An antibody Fv against a DUF424 family protein

The target was a DUF424 family protein from Nitrososphaerota, possibly a single domain of it: MHVEQNRQSRRLMSEEYAVRKMLYKGSLMVNICDKELLGRTLKEGELEVNISKDYFYEQLMDKEGIIALLKECSIANLVGEKTIENALRLKLASELSIRRIDNVPFLMIFKFTSGY

The starting antibody Fv was: VH: DVQLQESGPSLVKPSQTLSLTCSVTGDSISDHSWSWIRKFPGNRLEYMGYVFNEDYTFYNPSLKSRISITRDTSKNQYYLDLNSVTTEDTATYYCANGNFVYWGQGTLVTVSA VL: DIVLTQSPATLSVTPGNSVSLSCRASQSVFSYLHWYQQKSHESPRLLIKYAYTRVSGIPSRFRGRGRGTRFRLSINSVETEDFGMYFCQQSFATNSTFGGGTKLEIK

Predicted complex (target, then binder):
């Protein structure tokens, strides 16, 4: 009676995330944002932040690809609701670490903070 | 279920442009990357590049001056144009989605005088 | 470009025995290494994504392992349908590359 099985990997996943990867002394650093935020300028008081392609875009990725990056990276700079939700579901950070600028969430993750 | 099908000429003369079409059924092409890969005689696979839209493309640097990958969302198709071909461009050409889960069946293109 | 070196080039095995195929990257690709099977006159078929995750419908006898620069594909109790070419592919760099392949053939 298992004619229809769960085939999660058979459907196309939307490539909703912009990603830029960097290596620093062998450590993987990633910048990830929701694709629709690319090029947008955020303003809050005197603060102005541009979500530039130069900073966030080397390629587009789907959800599965960024989950693998989030597991591998040492430092992540994350922008946007969709992007950050993935990190929260992986328990890589708490909601208390999220800062919002112009109602857009930002989250930085540091995995090699010194354990004492 | 997503399906991809290559179409185009099977024989192209040197110095001409190789033009192939990939027809996609089972999903819209609009929000995904779409790739071309080729397999040379001797089983060597080469990634050629992808298109997502006009703002998001990638071309293999070894082909960058000769390659164009474009799309037409109204026809749900994307295309390969490879200029100035030589006999070294003889290969089986595959279309595939961006994470290479779905592949076309491949089309052999021979470049010969 | 990131060079992927597969070994051995050819692996002969009697059905029922187990094999292990190797892929080595010229620099770290972390877990961005994928395995494909290609039988004669067919398109490539994705078996393992992200080093160790089987694609839905792939038999559990296929297992991937590795991280960084050294990866292996294991096939436990090879079946006659498993013979063909096996390729590794890295997607860490935007310019994705493939290994030269391992031919799995009947002994």
């Amino acid at each position: 009676m298992h004619v229809e099985q769960n085939r999660q990997s058979r459907r196309l996943m939307s490539e909703e995330y912009a990603v830029r990867k960097m290596l620093y002394k062998g450590s993987l650093m990633v910048n990830i944002c929701d694709k629709e935020l690319l090029g947008r300028t955020l303003k809050e008081g005197e603060l102005e932040v541009n979500i530039s392609k130069d900073y966030f875009y080397e390629q587009l990725m789907d959800k599965e690809g960024i989950i693998a990056l989030l597991k591998e990276c040492s430092i992540a700079n994350l922008v946007g609701e969709k992007t950050i939700e993935n990190a929260l579901r992986l328990k890589l950070a708490s909601e208390l670490s999220i800062r919002r600028i112009d109602n857009v969430p930002f989250l930085m993750i540091f995995k090699f903070t010194s354990g004492y | 279920d997503v399906q991809l099908q290559e179409s185009g000429p099977s024989l192209v003369k040197p110095s001409q442009t190789l033009s192939l079409t990939c027809s996609v059924t089972g999903d819209s092409i609009s929000d995904h990357s779409w790739s071309w890969i080729r397999k040379f005689p001797g089983n060597r696979l080469e990634y050629m590049g992808y298109v997502f839209n006009e703002d998001y493309t990638f071309y293999n640097p070894s082909l960058k001056s000769r390659i164009s990958i474009t799309r037409d969302t109204s026809k749900n198709q994307y295309y390969l144009d490879l200029n100035s071909v030589t006999t070294e461009d003889t290969a089986t050409y595959y279309c595939a989605n961006g994470n290479f889960v779905y592949w076309g069946q491949g089309t052999l293109v021979t470049v010969s005088a | 470009d990131i060079v992927l070196t597969q070994s051995p080039a050819t692996l002969s095995v009697t059905p029922g025995n187990s094999v292990s195929l190797s892929c080595r990257a010229s620099q770290s690709v972390f877990s961005y290494l994928h395995w494909y099977q290609q039988k004669s006159h067919e398109s490539p078929r994705l078996l393992i994504k992200y080093a160790y995750t089987r694609v839905s419908g792939i038999p559990s006898r296929f297992r991937g392992r590795g991280r960084g620069t050294r990866f292996r594909l294991s096939i436990n109790s090879v079946e006659t349908e498993d013979f063909g070419m096996y390729f590794c592919q890295q997607s860490f760099a935007t310019n994705s590359t493939f290994g030269g392949g391992t031919k799995l053939e009947i002994k």

The site ran from a loop bearing Arg10, Leu12, Met13 and Glu15, across strands carrying Lys21, Leu28 and Leu60, to a helix spanning Glu64 to Glu72, with Lys35 and Lys53 on other helices. Antibody residues are prefixed H: (heavy) or L: (light) and numbered sequentially along each chain; unprefixed residues are the target's. All structures and binding effects were computed, not measured, and may be mistaken. Each variant was compared with the reference, the best design up to that point.

The first variant changed H:phenylalanine 52 to tyrosine, L:phenylalanine 30 to tyrosine and L:threonine 94 to leucine. H:Phe52 had rested on Lys35 and Leu60, L:Phe30 on Leu23, Leu28 and Glu72, while L:Thr94 grazed Glu58 and Gln59. The variant came out ahead in the prediction and became the reference. H:Tyr52 added a hydrogen bond to Lys35, L:Leu94 packed against Gln59, and L:Tyr30 let go of Leu23. Either new contact may have helped.

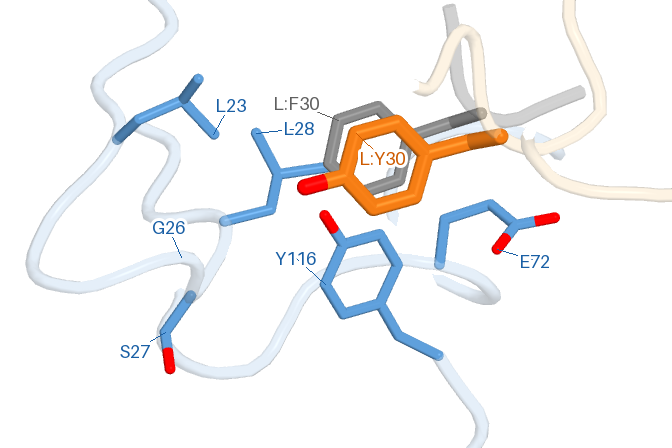
L:Phenylalanine 30 to tyrosine near Leu23, Leu28 and Glu72, with the old side chain gray, the new one orange and the target's residues blue. In every panel, a dashed line is a polar contact in that particular model; the text follows the consensus of the predictions, so the two can differ.

Mutating L:valine 55 to threonine altered a residue with no lasting target contact. The change was predicted to be neutral. Threonine made no steady contact either, although a salt bridge between H:Asp31 and Lys35 disappeared.

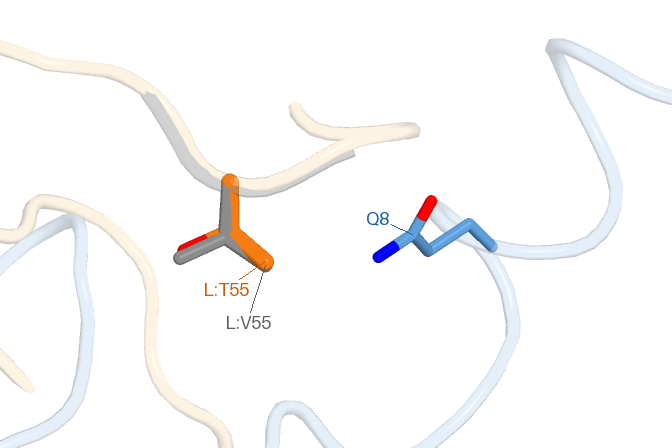
L:Valine 55 to threonine, with Gln8.

The next variant combined H:serine 28 to threonine, H:tyrosine 52 to asparagine and L:tyrosine 30 to arginine. The serine had brushed Leu12, while the tyrosines engaged Lys35 and Leu60, and Leu28 and Glu72, respectively. The modelled interaction got weaker. H:Thr28 made no steady contact, H:Asn52 traded Lys35 for a hydrogen bond to Tyr57, and L:Arg30 bonded to the Gly26 backbone but left Leu28. Neighbouring contacts also shifted, and the new polar bonds apparently could not replace two aromatic rings.

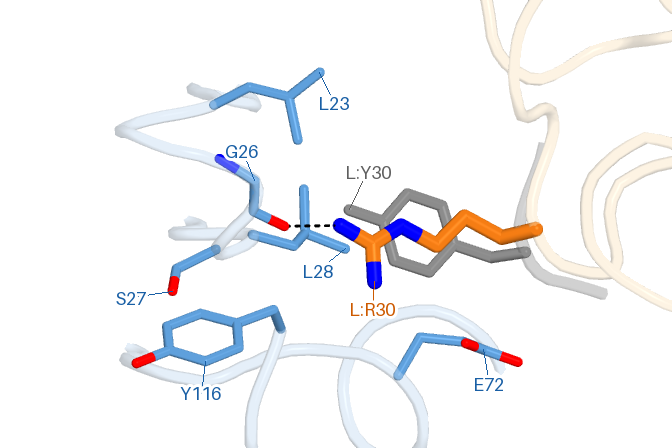
L:Tyrosine 30 to arginine, with Gly26, Leu28 and Glu72.

L:Phenylalanine 92, which lay against Lys21 and Leu28, was changed to leucine. By the model, this variant was less likely to bind. Leucine kept the packing and backbone hydrogen bond at Lys21 but lost Leu28, suggesting that the ring's reach mattered.

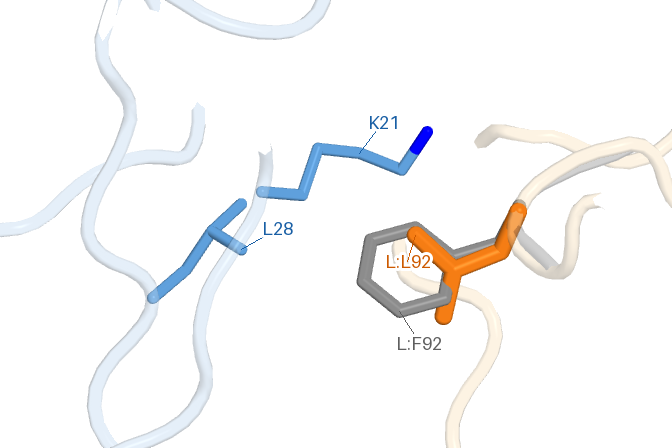
L:Phenylalanine 92 to leucine, with Lys21 and Leu28.

Changing L:phenylalanine 92 to histidine was tried with H:aspartate 27 to glutamate and L:leucine 94 to methionine, at positions that touched Leu12 and Gln59, respectively. The variant fell far behind in the prediction. L:His92 retained only its backbone bond, H:Glu27 lost Leu12, and L:Met94 shifted to Glu58. The smaller, more polar ring probably suited Leu28 poorly, though all three mutations could have contributed.

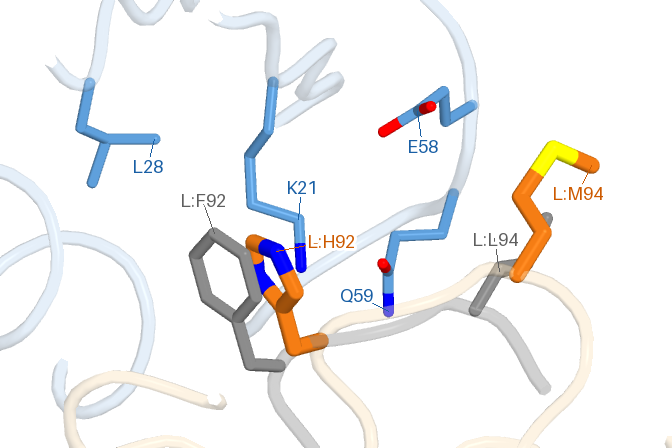
L:Phenylalanine 92 to histidine and L:leucine 94 to methionine, with Lys21, Leu28, Glu58 and Gln59.

In the second heavy-chain loop, H:aspartate 55 to glutamate was paired with H:threonine 57 to leucine. The aspartate had a backbone hydrogen bond with Lys53, and the threonine skimmed Tyr57. The pair was predicted to be beneficial and was carried forward. H:Glu55 formed a salt bridge with Lys53, while H:Leu57 remained marginal. Glutamate's extra methylene plausibly brought its charge within reach, although it was not tested alone.

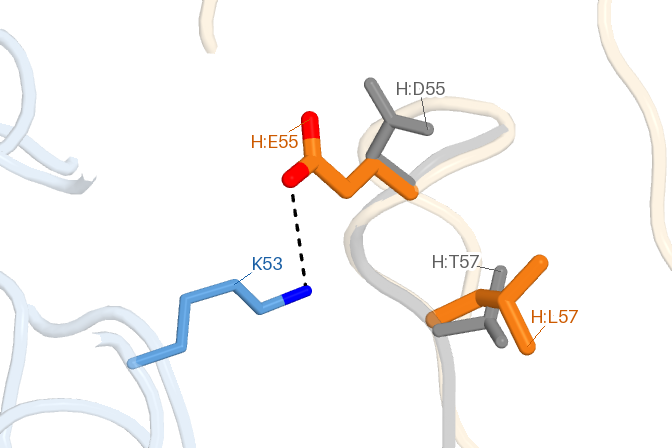
H:Aspartate 55 to glutamate and H:threonine 57 to leucine, with Lys53.

L:Tyrosine 52, which had no persistent partner on the target, was changed to serine. The prediction stayed about level. Serine was equally detached, so removing the ring presumably cost the interface little.

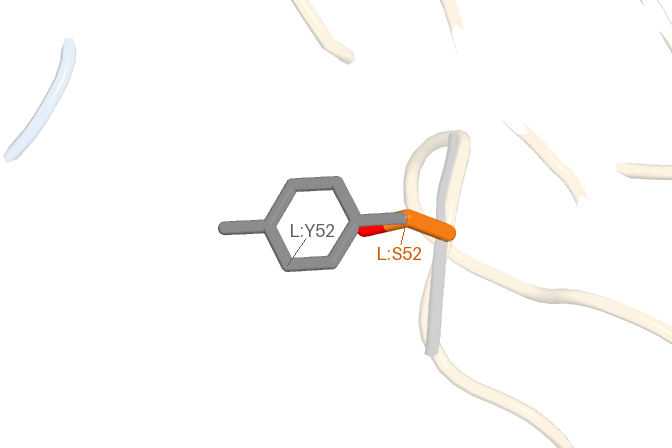
L:Tyrosine 52 to serine, with no target residue near enough to draw.

Mutating L:tyrosine 32 to phenylalanine removed a hydroxyl from a residue that packed against Ala68 and Leu69 and hydrogen-bonded to the backbone of Gly65 and Leu69. The modelled interaction got stronger, making this the new reference. Phenylalanine kept the packing without the bonds. Helical backbone groups usually have partners already, so those bonds may not have repaid the cost of stripping water from the hydroxyl.

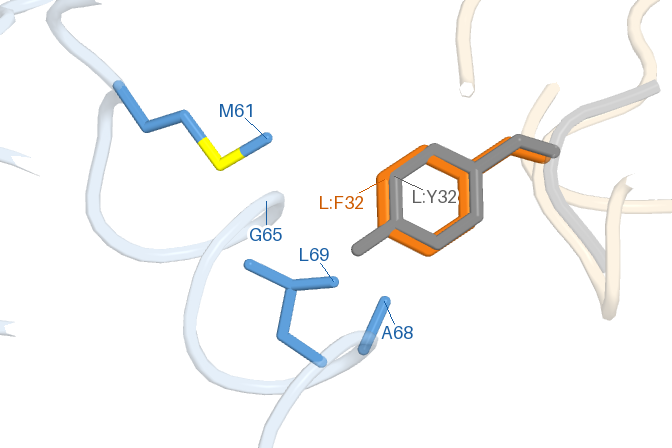
L:Tyrosine 32 to phenylalanine, with Met61, Gly65, Ala68 and Leu69.

Another variant changed L:tyrosine 50 to asparagine and L:leucine 94 to phenylalanine. The tyrosine had covered Glu64, Gly65 and Ala68, and the leucine by now touched both Glu58 and Gln59. This combination was predicted to be deleterious. L:Asn50 scarcely reached Ala68, L:Phe94 held only Glu58, and nearby light-chain contacts with Glu64 and Glu72 were lost. Small glycine and alanine residues leave a flat patch on a helix, which a ring probably covered better.

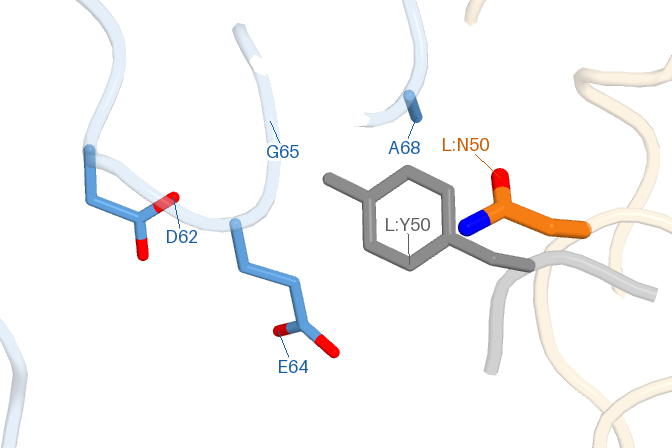
L:Tyrosine 50 to asparagine, with Glu64, Gly65 and Ala68.

H:Asparagine 99 to aspartate was combined with L:serine 56 to threonine; the asparagine lay against Met13, and the serine had no steady contact. The predicted effect was neutral. H:Asp99 kept Met13, with no evident penalty for approaching the like charge of Asp62, and L:Thr56 stayed unengaged.

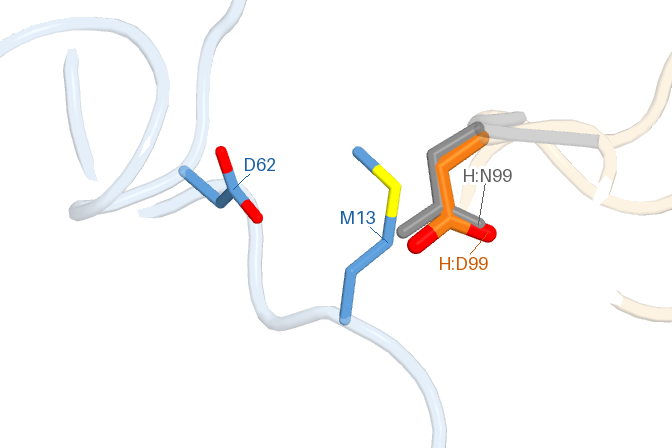
H:Asparagine 99 to aspartate, with Met13 and Asp62.

H:Tyrosine 102, resting on Arg10 and Leu12, was changed to arginine. The model found binding about as likely as before. Arginine only grazed Ser9, Arg10 and Leu12, implying that the ring's packing had contributed little.

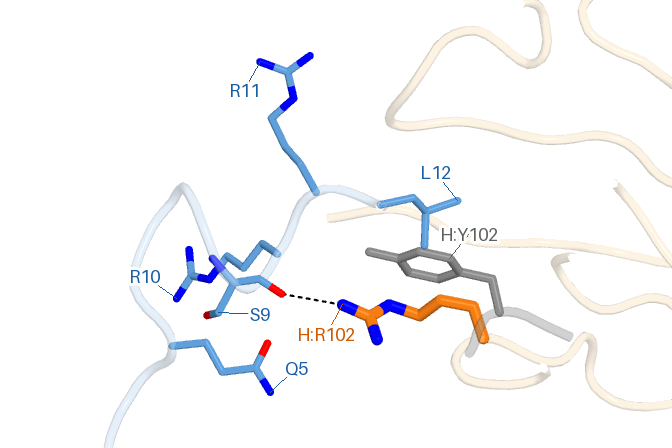
H:Tyrosine 102 to arginine, with Ser9, Arg10 and Leu12.

Changing H:aspartate 31 to threonine replaced a residue that now only brushed Glu15. The variant drew level in the prediction. Threonine's contacts with Ser14 and Glu15 were similarly faint, as suited a peripheral position.

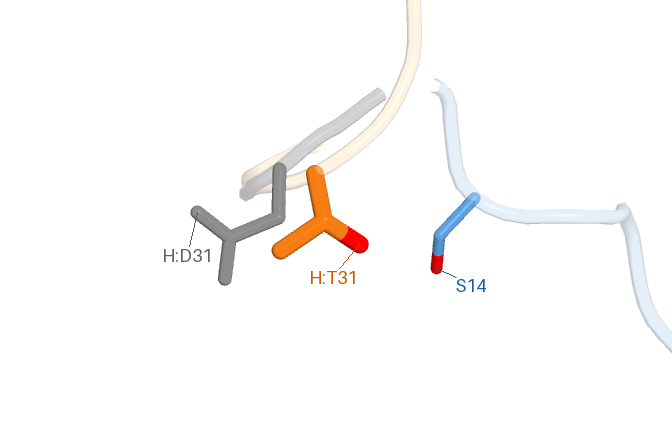
H:Aspartate 31 to threonine, with Ser14.

L:Serine 56, still without a steady partner, was next changed to leucine. The modelled interaction was essentially unchanged. Leucine did reach Arg10, but covering a flexible, charged side chain may have offered little.

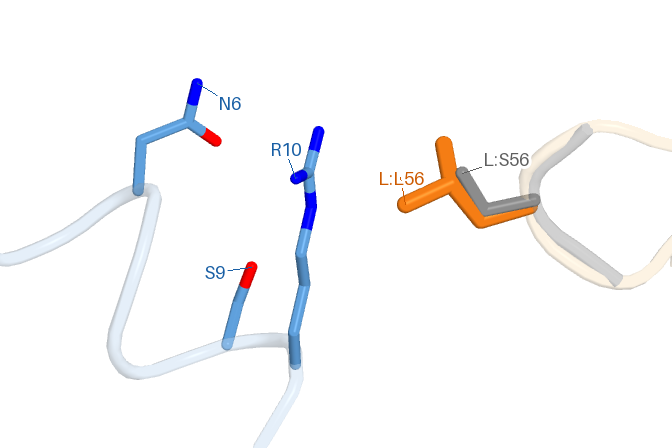
L:Serine 56 to leucine, with Asn6, Ser9 and Arg10.

A further variant joined H:asparagine 99 to threonine, H:tyrosine 102 to serine and L:tyrosine 50 to phenylalanine. The old residues had contacted Met13, the Arg10 and Leu12 pair, and the helix at Gly65, respectively. Together the mutations were predicted to be neutral. Both heavy-chain replacements made only glancing contacts, whereas L:Phe50 preserved the packing on Glu64, Gly65 and Ala68. The ring there seemed to matter more than its hydroxyl.

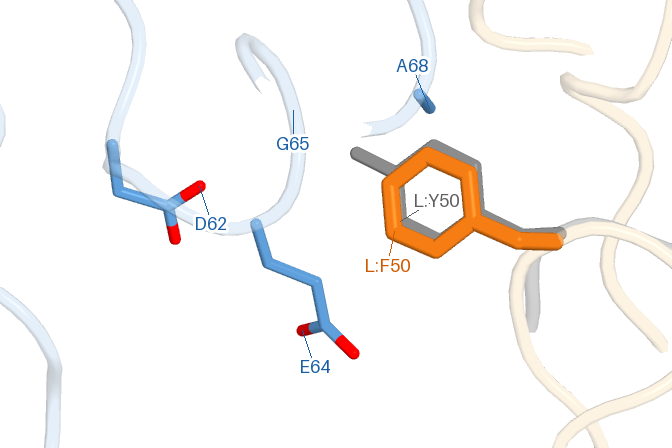
L:Tyrosine 50 to phenylalanine, with Glu64, Gly65 and Ala68.

H:Tyrosine 56 to valine was tested with H:asparagine 99 to threonine and L:leucine 94 to isoleucine. The tyrosine had spanned Leu38, Tyr57 and Leu60, the asparagine touched Met13, and the leucine touched Glu58 and Gln59. The variant came out behind in the prediction. H:Val56 lost Leu38, H:Thr99 lost Met13, L:Ile94 lost Gln59, and the H:Glu55 salt bridge broke. Since H:Thr99 had just been tolerated, the other two mutations were the likelier causes.

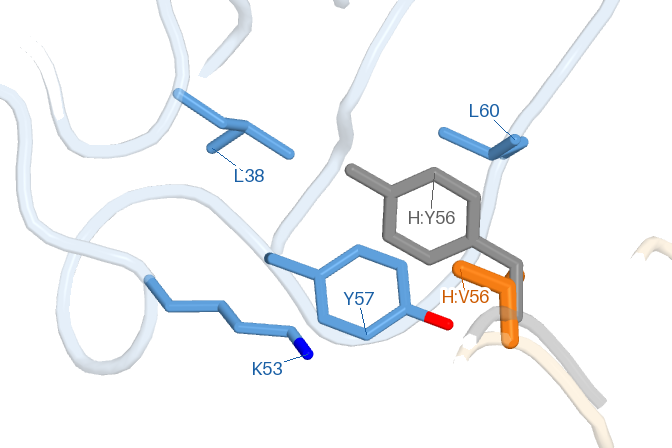
H:Tyrosine 56 to valine, with Leu38, Lys53, Tyr57 and Leu60.

The following variant changed H:tryptophan 34 to tyrosine, H:tyrosine 50 to leucine and L:serine 31 to isoleucine. The tryptophan had packed against Leu12, the tyrosine skirted Tyr57, Gln59 and Leu60, and the serine hydrogen-bonded to Glu72. Predicted binding hardly moved. Both heavy-chain contacts faded, while L:Ile31 settled against Ala68 and Glu72, perhaps making up for the lost bonds.

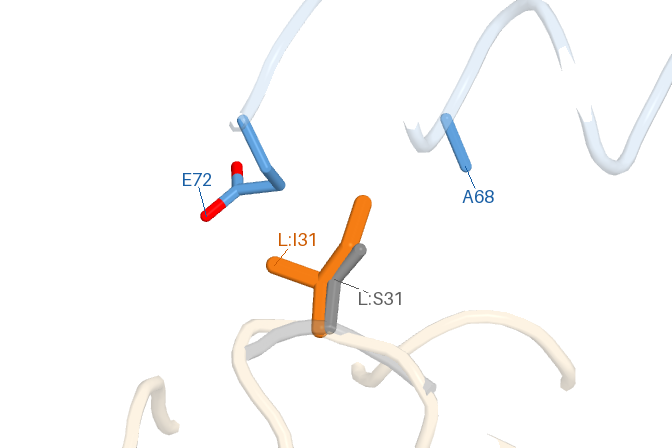
L:Serine 31 to isoleucine, with Ala68 and Glu72.

H:Serine 28 to alanine was paired with L:tyrosine 30 to glutamate; the serine had brushed Leu12, and the tyrosine lay on Leu28 and Glu72. The model rated this variant less likely to bind. H:Ala28 made no steady contact, L:Glu30 left Leu28 and brought a negative charge beside Glu72, and L:Ser31 lost its backbone bond to that residue. Repulsion may have contributed, but arginine had also lost Leu28 in a variant predicted to be weaker, pointing to the missing ring.

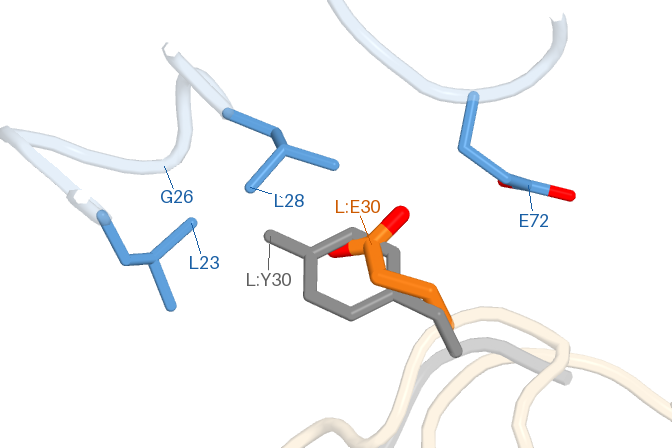
L:Tyrosine 30 to glutamate, with Leu28 and Glu72.

The best design carried H:Tyr52, H:Glu55, H:Leu57, L:Tyr30, L:Phe32 and L:Leu94, and came out far ahead of the start in the prediction, with a confidently modelled interface: VH: DVQLQESGPSLVKPSQTLSLTCSVTGDSISDHSWSWIRKFPGNRLEYMGYVYNEEYLFYNPSLKSRISITRDTSKNQYYLDLNSVTTEDTATYYCANGNFVYWGQGTLVTVSA VL: DIVLTQSPATLSVTPGNSVSLSCRASQSVYSFLHWYQQKSHESPRLLIKYAYTRVSGIPSRFRGRGRGTRFRLSINSVETEDFGMYFCQQSFALNSTFGGGTKLEIK

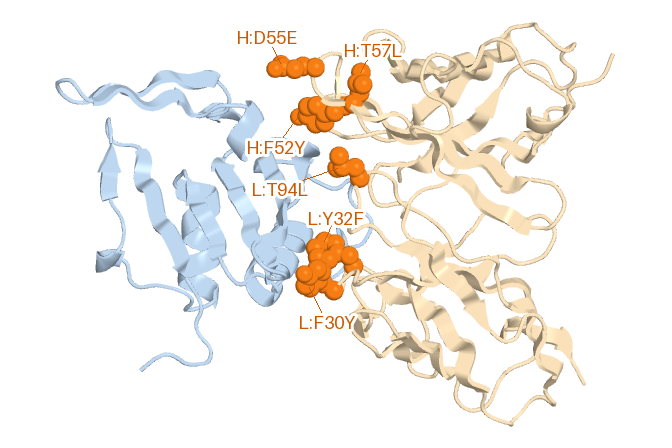
The whole final complex, with the target pale blue, the binder pale orange and side chains differing from the start as orange spheres.

Overall, the predictions favored aromatic rings on this target's nonpolar patches: L:Phe92 and L:Tyr30 around Leu28, L:Phe32 and either tyrosine or phenylalanine at L:50 along the Gly65 to Leu69 helix, and H:Tyr52 and H:Tyr56 around Leu60. They also favored designs with H:Glu55 reaching Lys53 and L:Leu94 against Gln59. Only the preferences for phenylalanine at L:32 and L:92 were isolated by single mutations. Salt bridges from L:Lys49 to Glu64 and L:Arg67 to Glu72 were present but untested, while H:31, H:99, H:102, L:52, L:55 and L:56 tolerated change without predicted gain. The model argued against replacing the central rings with smaller or charged side chains, against a hydroxyl at L:32, and against placing an acid at L:30 beside Glu72.